# A nanobody against the strand and helices of a UPF0235 protein

An isoleucine on one strand of the target, UPF0235 protein JSS10_06380 from the PVC group, marks the site: a nonpolar spot near a tyrosine and a cluster of glutamates. The starting nanobody lays CDR3 along that strand, while arginines from all three CDRs reach the glutamates. Every structure and every effect on binding described here comes from computation rather than experiment.

Target sequence: MILTVKVVPRARKNEIAGYENGILKVRLKAVPEKGQANEELIDFLAEELELPKSSLTLVRGRTGRLKHVKIEGLDETQFLKRYV

Starting nanobody: QVQLQESGGGLVQAGGSLRLSCAASERIFRRYNMGWFRQGPGKEREFAAAINRRDGSTYYADSVKGRFTISRDNDKNTVYLQMNSLKPDDTAVYYCAAARLFLVSRVGSPEAYRYWGQGTQVTVSS

The predicted pose of the binder on its target:
Amino acid sequence: MILTVKVVPRARKNEIAGYENGILKVRLKAVPEKGQANEELIDFLAEELELPKSSLTLVRGRTGRLKHVKIEGLDETQFLKRYV
Amino acid sequence: QVQLQESGGGLVQAGGSLRLSCAASERIFRRYNMGWFRQGPGKEREFAAAINRRDGSTYYADSVKGRFTISRDNDKNTVYLQMNSLKPDDTAVYYCAAARLFLVSRVGSPEAYRYWGQGTQVTVSS
Repeated sequence: MILTVKVVPRARKNEIAGYENGILKVRLKAVPEKGQANEELIDFLAEELELPKSSLTLVRGRTGRLKHVKIEGLDETQFLKRYV
Repeated sequence: QVQLQESGGGLVQAGGSLRLSCAASERIFRRYNMGWFRQGPGKEREFAAAINRRDGSTYYADSVKGRFTISRDNDKNTVYLQMNSLKPDDTAVYYCAAARLFLVSRVGSPEAYRYWGQGTQVTVSS
């Protein structure tokens, strides 16, 4: 599946702020420069969702705050049932 | 199947204290974030407290801030609600609840929680 993520950088801690209209809002401590937020996002999602990091790929939004993360081996129905 | 079981409810005088326990299955305790809700007579179910399983962050309803404390015991797969300075208005059935993701904007919404205990009665007499 493709998970749409809105990132808010420079947060006090990493946390999931919400999930609305198919968009996961994530607060990250990382600064937005040099891909640090992208790497921290993948690490955080892998840990929170208990998924291998290799199953998560940033496929769109590398420089923006709206990001598209591909999740291998999971569809949207399974995502909603498991996490939401 | 019972995945969450509350205990520790009872009768207490105003100003008193009680500690509620929510025993969870290992799977639920390890993977889910826990919260407490309550339902008073003739009222809708309302949020009391929640704790994030990963970083231990706590959230409280304004009506219980400073009086109630939520905590986790990893050795017993149990979440506690310490209730101090109890008032008659705290009289309710208290429910333990579990949510897979800790959604800060929805921590107080019952719809965010998938599993629910059967409740334990707390009665605060004047």

Numbering runs sequentially along each chain, without an antibody scheme. Target residues are identified as such, and all others are the binder's.

## CDR3 along the strand

The first step is S105W/R106S. S105 pairs its backbone with target A17 and makes a further hydrogen bond to that backbone, while R106 grazes target V84. The pair is likely a large setback, and no reliable complex emerges. Tryptophan may be too bulky for the serine's place, though the two effects cannot be separated.

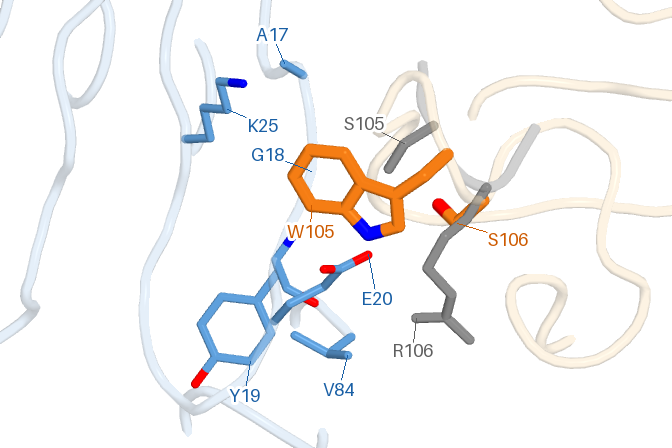
S105W/R106S laid onto the earlier pose, with old side chains gray, new ones orange, and target residues, including A17, Y19 and V84, blue. Each close-up shows one of several predicted models, with close polar atoms joined by dashes; a bond that most other predictions lack is treated as absent in the text.

Next is F102L/L103I, where F102 only brushes target I16 and L103 rests on target I16 and G18. Were the binder to take on both, the predicted result would be a large improvement in binding, so this becomes the best design so far. Both positions keep their partners, and elsewhere R53 gains a salt bridge to target E50 while D55 loses one to target K13. Beta-branched isoleucine may suit an extended backbone, but the contacts do not settle the cause.

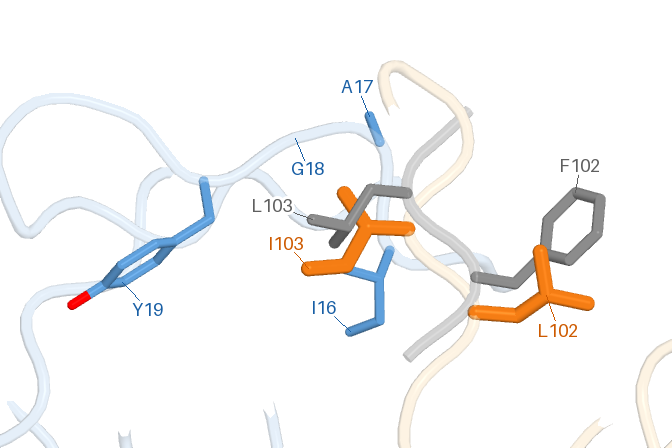
F102L/L103I beside target I16, A17, G18 and Y19.

R106Y replaces an arginine that now hydrogen-bonds to the backbone of target Y19. Per the model, it probably impairs recognition of the target, and the arginine stays. Tyrosine makes the same bond, so the cost may lie in losing a positive charge near target E20.

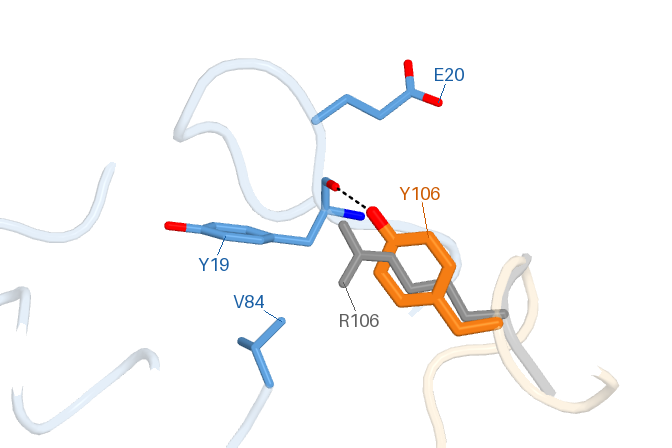
R106Y with target Y19, E20 and V84.

## The acidic patch and the end of the strand

R31N/R53N changes arginines in CDR1 and CDR2 that both form salt bridges with target E50; R53 also bonds to the backbone of target E47 and E48. Owing to these substitutions, the modelled complex weakens, and neither is kept. N31 hardly reaches target E50 and N53 has no lasting partner. R54 picks up a bridge to that glutamate, apparently too little to compensate.

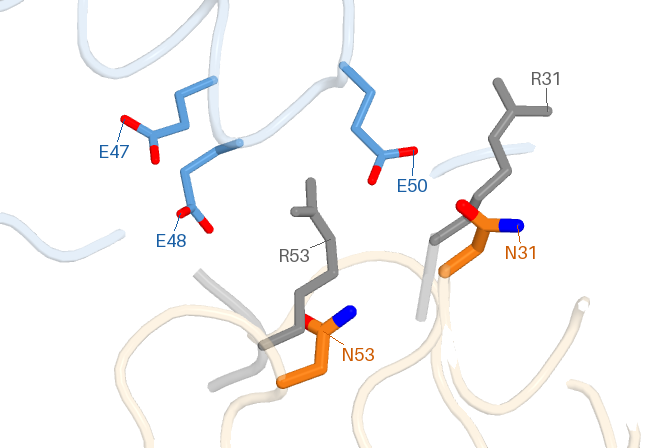
R31N/R53N facing target E47, E48 and E50.

R31F/R106P alters the arginine on target E50 and the one bonded to target Y19. It is likely a major setback and is dropped. The binder shifts, with F31 lying against target E50, R82 and Y83, P106 disengaged, and L101 pulled off target I16 and E48. Either the new ring or a proline-constrained loop could be displacing CDR3.

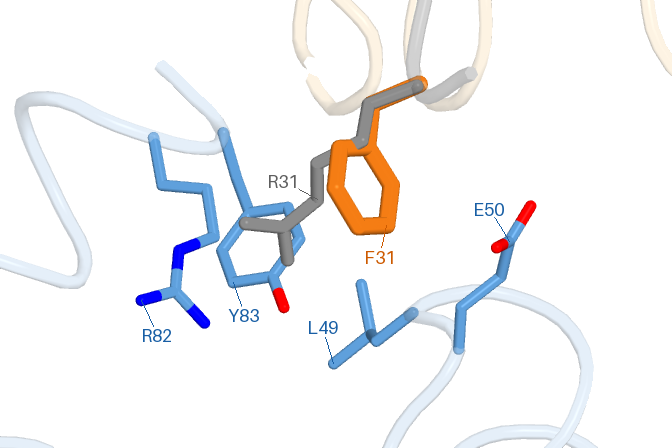
R31F near target E50, R82 and Y83, with the old binder laid onto the new pose.

R106K again replaces the arginine at the backbone of target Y19. Were the binder to adopt it, the expected result would be essentially no change in binding, and R106 remains. Lysine trades the hydrogen bond for a salt bridge with target E20. Set beside the tyrosine, this suggests that charge matters more here than the exact contact.

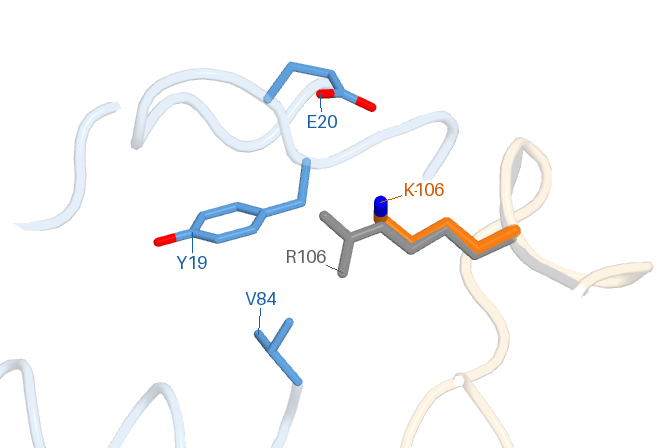
R106K with target Y19, E20 and V84.

## The middle of the strand and its flanks

In I103F/V104T, I103 starts on target I16 and G18, while V104 lies against target E15 and A17 and pairs its backbone with target I16. Per the model, the change probably impairs recognition severely, and it is set aside. F103 spreads to target A17, Y19 and V84, and T104 adds hydrogen bonds to target A17 and R27, but L101 leaves target I16. The added contacts may come at the price of a well-seated loop.

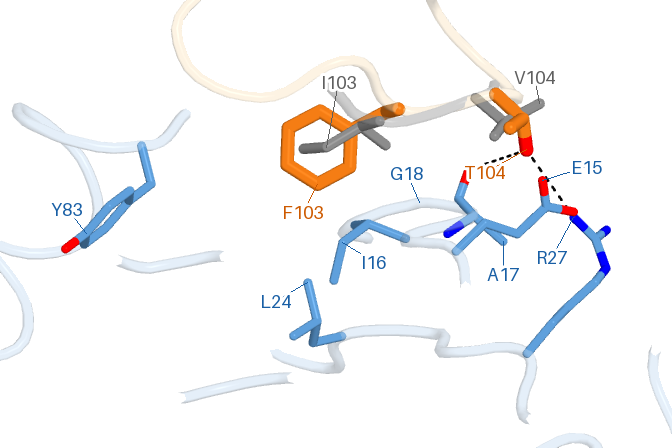
I103F/V104T among target E15, I16, A17, G18 and R27.

R31S/V104Q replaces the arginine bridging to target E50 and the valine on the target strand. With these substitutions the complex is predicted to weaken greatly, and it has no dependable pose. A flexible, polar glutamine may support strand pairing less well than valine, though the serine could contribute.

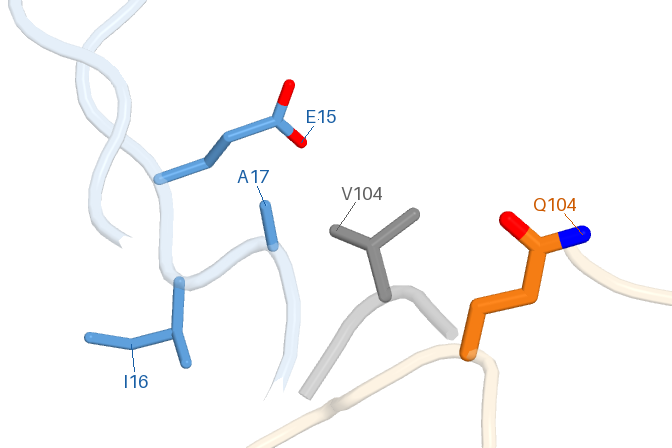
V104Q beside target E15, I16 and A17.

R54K/L102P involves R54, which lies across target F44, E47 and E48 and bridges to both glutamates, and L102, which skims target I16. This is likely a large setback, with the binder's placement left uncertain. Lysine may not reproduce arginine's broad contact, and proline could distort CDR3 even from a position that touches little.

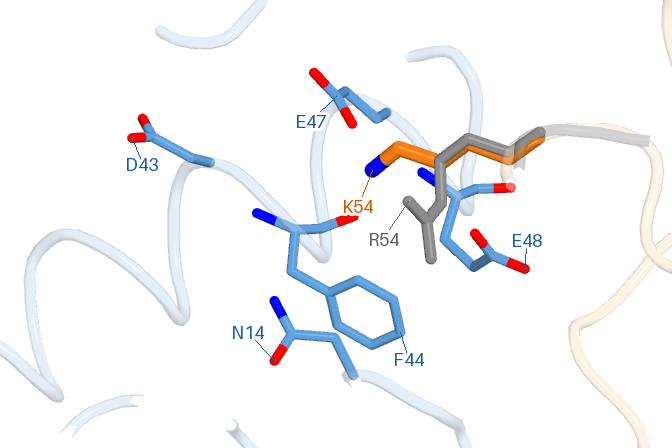
R54K laid onto the earlier pose, near target F44, E47 and E48.

R31Y/V104R returns to the residues on target E50 and on target E15 through A17. Were the binder to carry both, the computed result would be a heavy loss of binding. Neither new side chain holds a steady contact, and R114 loses its bond to the backbone of target K81. A long, charged residue seems a poor replacement for the compact valine.

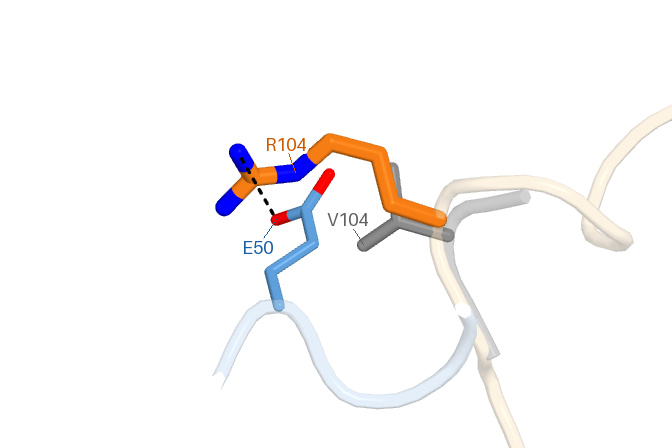
V104R with target E50, the old binder laid onto the new pose.

L101F/V104T changes that valine together with a leucine nestled among target I16, E48, L49 and Y83. Per the model, recognition probably suffers badly, and no convincing arrangement is found. The ring may overfill the leucine's niche, although threonine at 104 has now appeared in two poor variants and may share the blame.

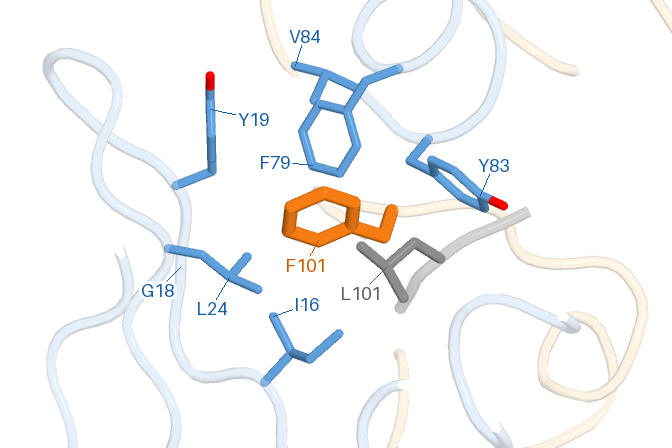
L101F with target I16, Y19, F79 and Y83.

R31L/V104I, still made on the F102L/L103I design, again changes the bridge to target E50 and the valine on the strand. Owing to this pair, the predicted complex strengthens, giving a new best design so far. L31 leans on target E50, and I104 keeps the backbone bond to target I16 and the packing on target A17. The salt bridge from position 31 thus appears dispensable here, and the one from R100 goes too. Isoleucine plausibly preserves valine's branched, nonpolar character, but neither substitution can be credited alone.

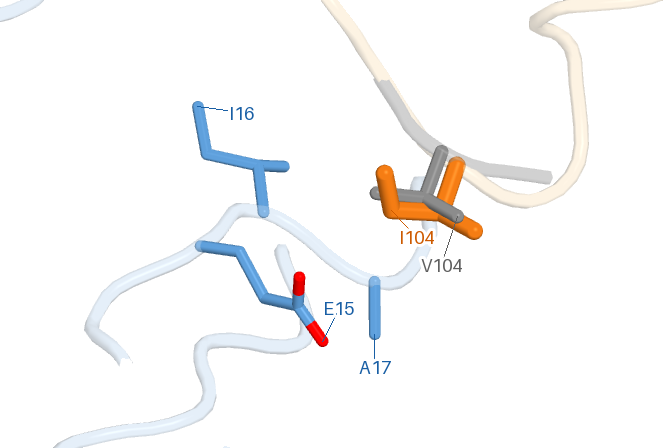
V104I against target E15, I16 and A17.

## The helices and the lysine loop

S57Y/R100K alters a CDR2 serine hydrogen-bonded to target K13 and a CDR3 arginine resting on target Y83. It is likely a severe setback, and the binder finds no trustworthy position. Tyrosine could crowd the target lysine, or K100 could miss the flat surface that arginine offers an aromatic ring.

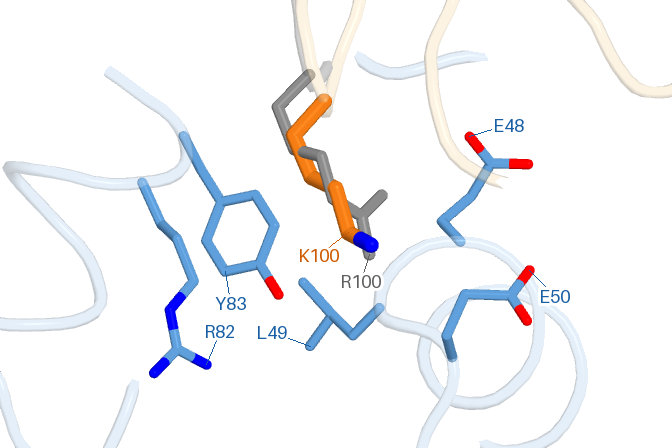
R100K near target E48, E50, R82 and Y83.

R54L/S57D changes the same serine and the arginine that covers target F44 and E47 while bridging to target E48. Were the binder to take these on, a large loss of binding would be expected. D57 and D55 both form salt bridges with target K13, but L54 retains only target E47. The new ion pairs apparently cannot replace an arginine on the acidic helix.

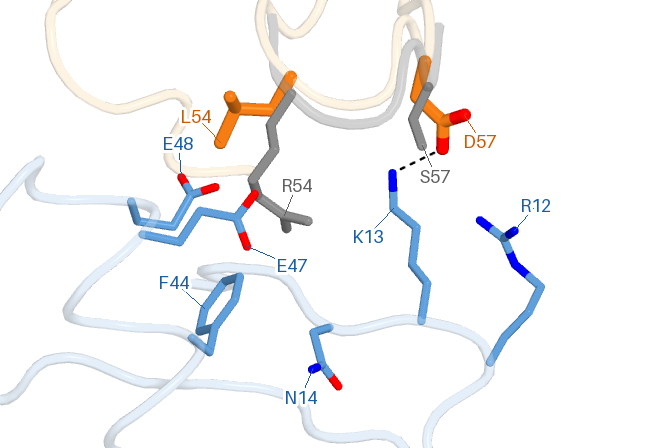
R54L/S57D with target K13, F44, E47 and E48.

## CDR3 around the target isoleucine

L102F puts the original phenylalanine back where leucine scarcely meets target I16. Per the model, it probably leaves recognition intact, and L102 is retained. The ring makes just as little contact. This indifference points to L103I as the likelier source of the earlier gain, although the background has since changed.

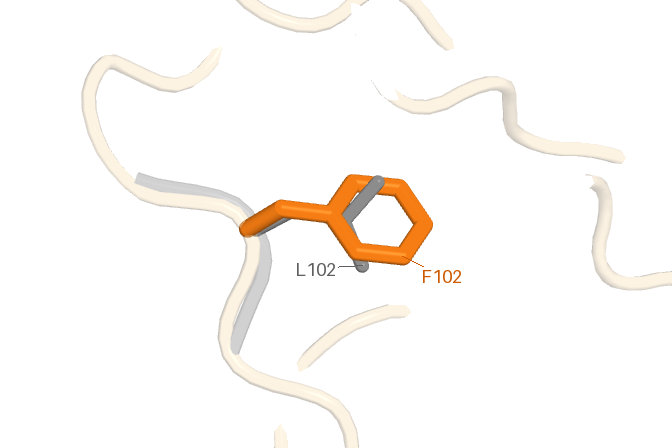
L102F, with no target residue near enough to draw.

L101V/I103V shortens both side chains that rest on target I16, the first also reaching target E48, L49 and Y83, the second target G18. With this trimming the modelled complex weakens sharply and loses any well-defined pose. Valines are presumably too short to fill one or both spaces.

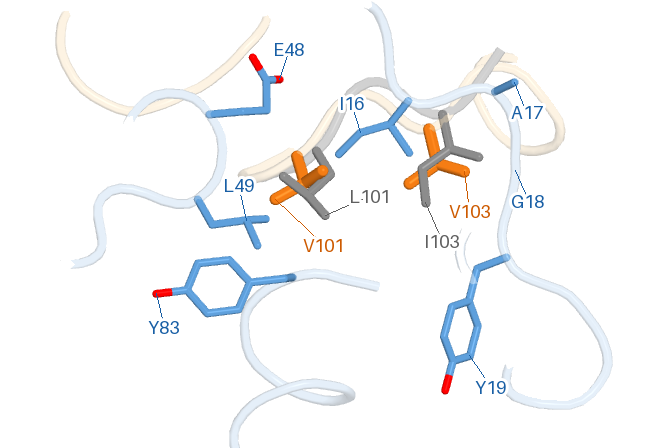
L101V/I103V with target I16, G18, L49 and Y83.

## CDR2 and the polar contacts

D55K reverses the charge of an aspartate at the fringe of target K13 and N14. It is likely a large setback. K55 makes no persistent contact, and repulsion from target K13 is a reasonable guess, since charges act beyond touching distance.

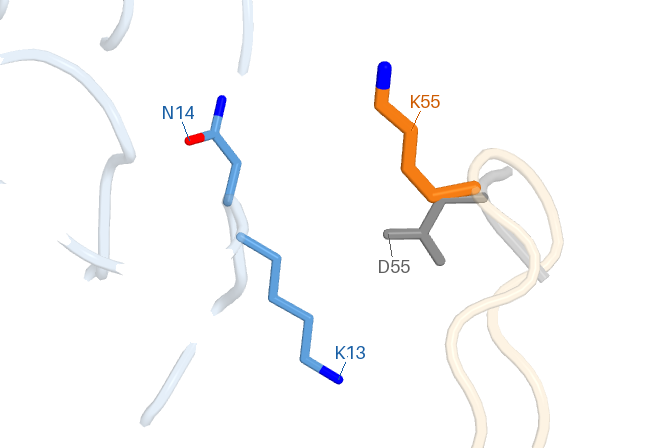
D55K near target K13 and N14.

R53N/S105G replaces two residues bonded to target backbone, R53 at target E47 and S105 at target A17. Were the binder to accept both, predicted binding would fall steeply, with no credible docking. Glycine removes the hydroxyl and may loosen the paired strand, but R53N also figured in an earlier loss.

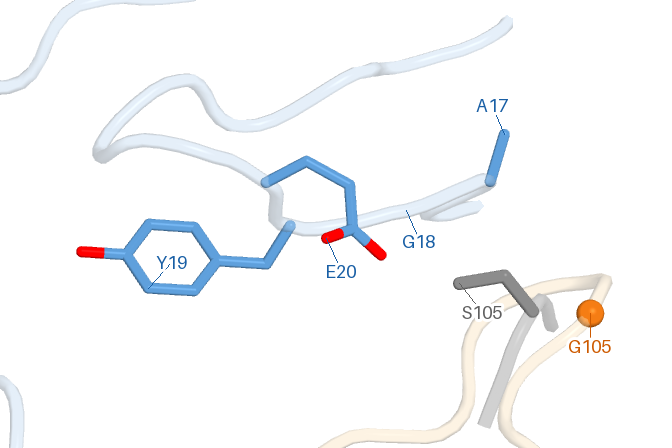
S105G laid onto the earlier pose, beside target A17, G18 and Y19.

N52H, made on the design that gained R31L/V104I, changes an asparagine with no stable target contact. Per the model, it probably enhances recognition, and it is kept. H52 hydrogen-bonds to target E48, while R54 comes off target F44. Histidine seems to reach a glutamate that the shorter asparagine cannot.

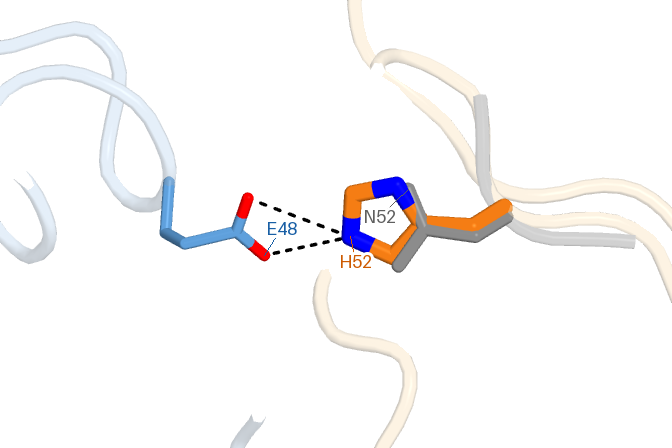
N52H with target E48.

## The whole interface

The best design overall carries R31L/N52H/F102L/L103I/V104I. It is predicted to bind far better than the start, with a confidently modelled interface.

Final nanobody: QVQLQESGGGLVQAGGSLRLSCAASERIFRLYNMGWFRQGPGKEREFAAAIHRRDGSTYYADSVKGRFTISRDNDKNTVYLQMNSLKPDDTAVYYCAAARLLIISRVGSPEAYRYWGQGTQVTVSS

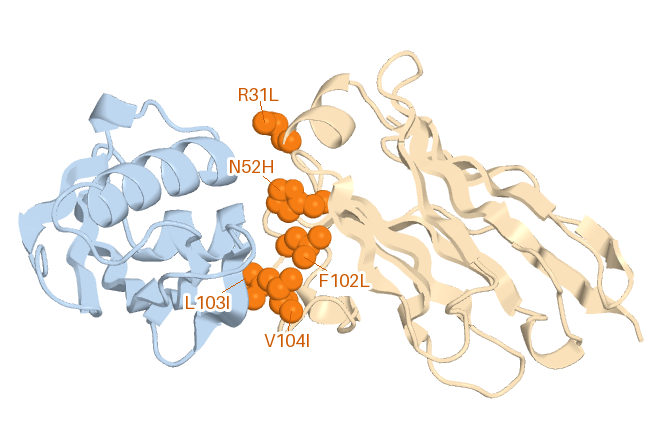
The final complex, with the target pale blue, the binder pale orange, and side chains that differ from the start as orange spheres.

The predictions favor a CDR3 of medium-sized aliphatic residues along the target strand: leucine at 101 between target I16 and Y83, isoleucine at 103 over target I16 and G18, and isoleucine or valine at 104, followed by a serine bonded to target A17. Position 102 accepts leucine or phenylalanine, and 106 prefers a positive charge.

Around target E47, E48 and E50, they favor histidine at 52 and arginines at 53 and 54, with R100 against target Y83; position 31 can be leucine. Near target K13, they favor keeping D55 and S57.

The clearest things to avoid are lysine at 55 and tyrosine at 106. Aromatic or shortened side chains at 101 and 103, polar ones at 104, tryptophan or glycine at 105, and proline at 102 or 106 also look unfavorable, though that evidence comes only from paired substitutions.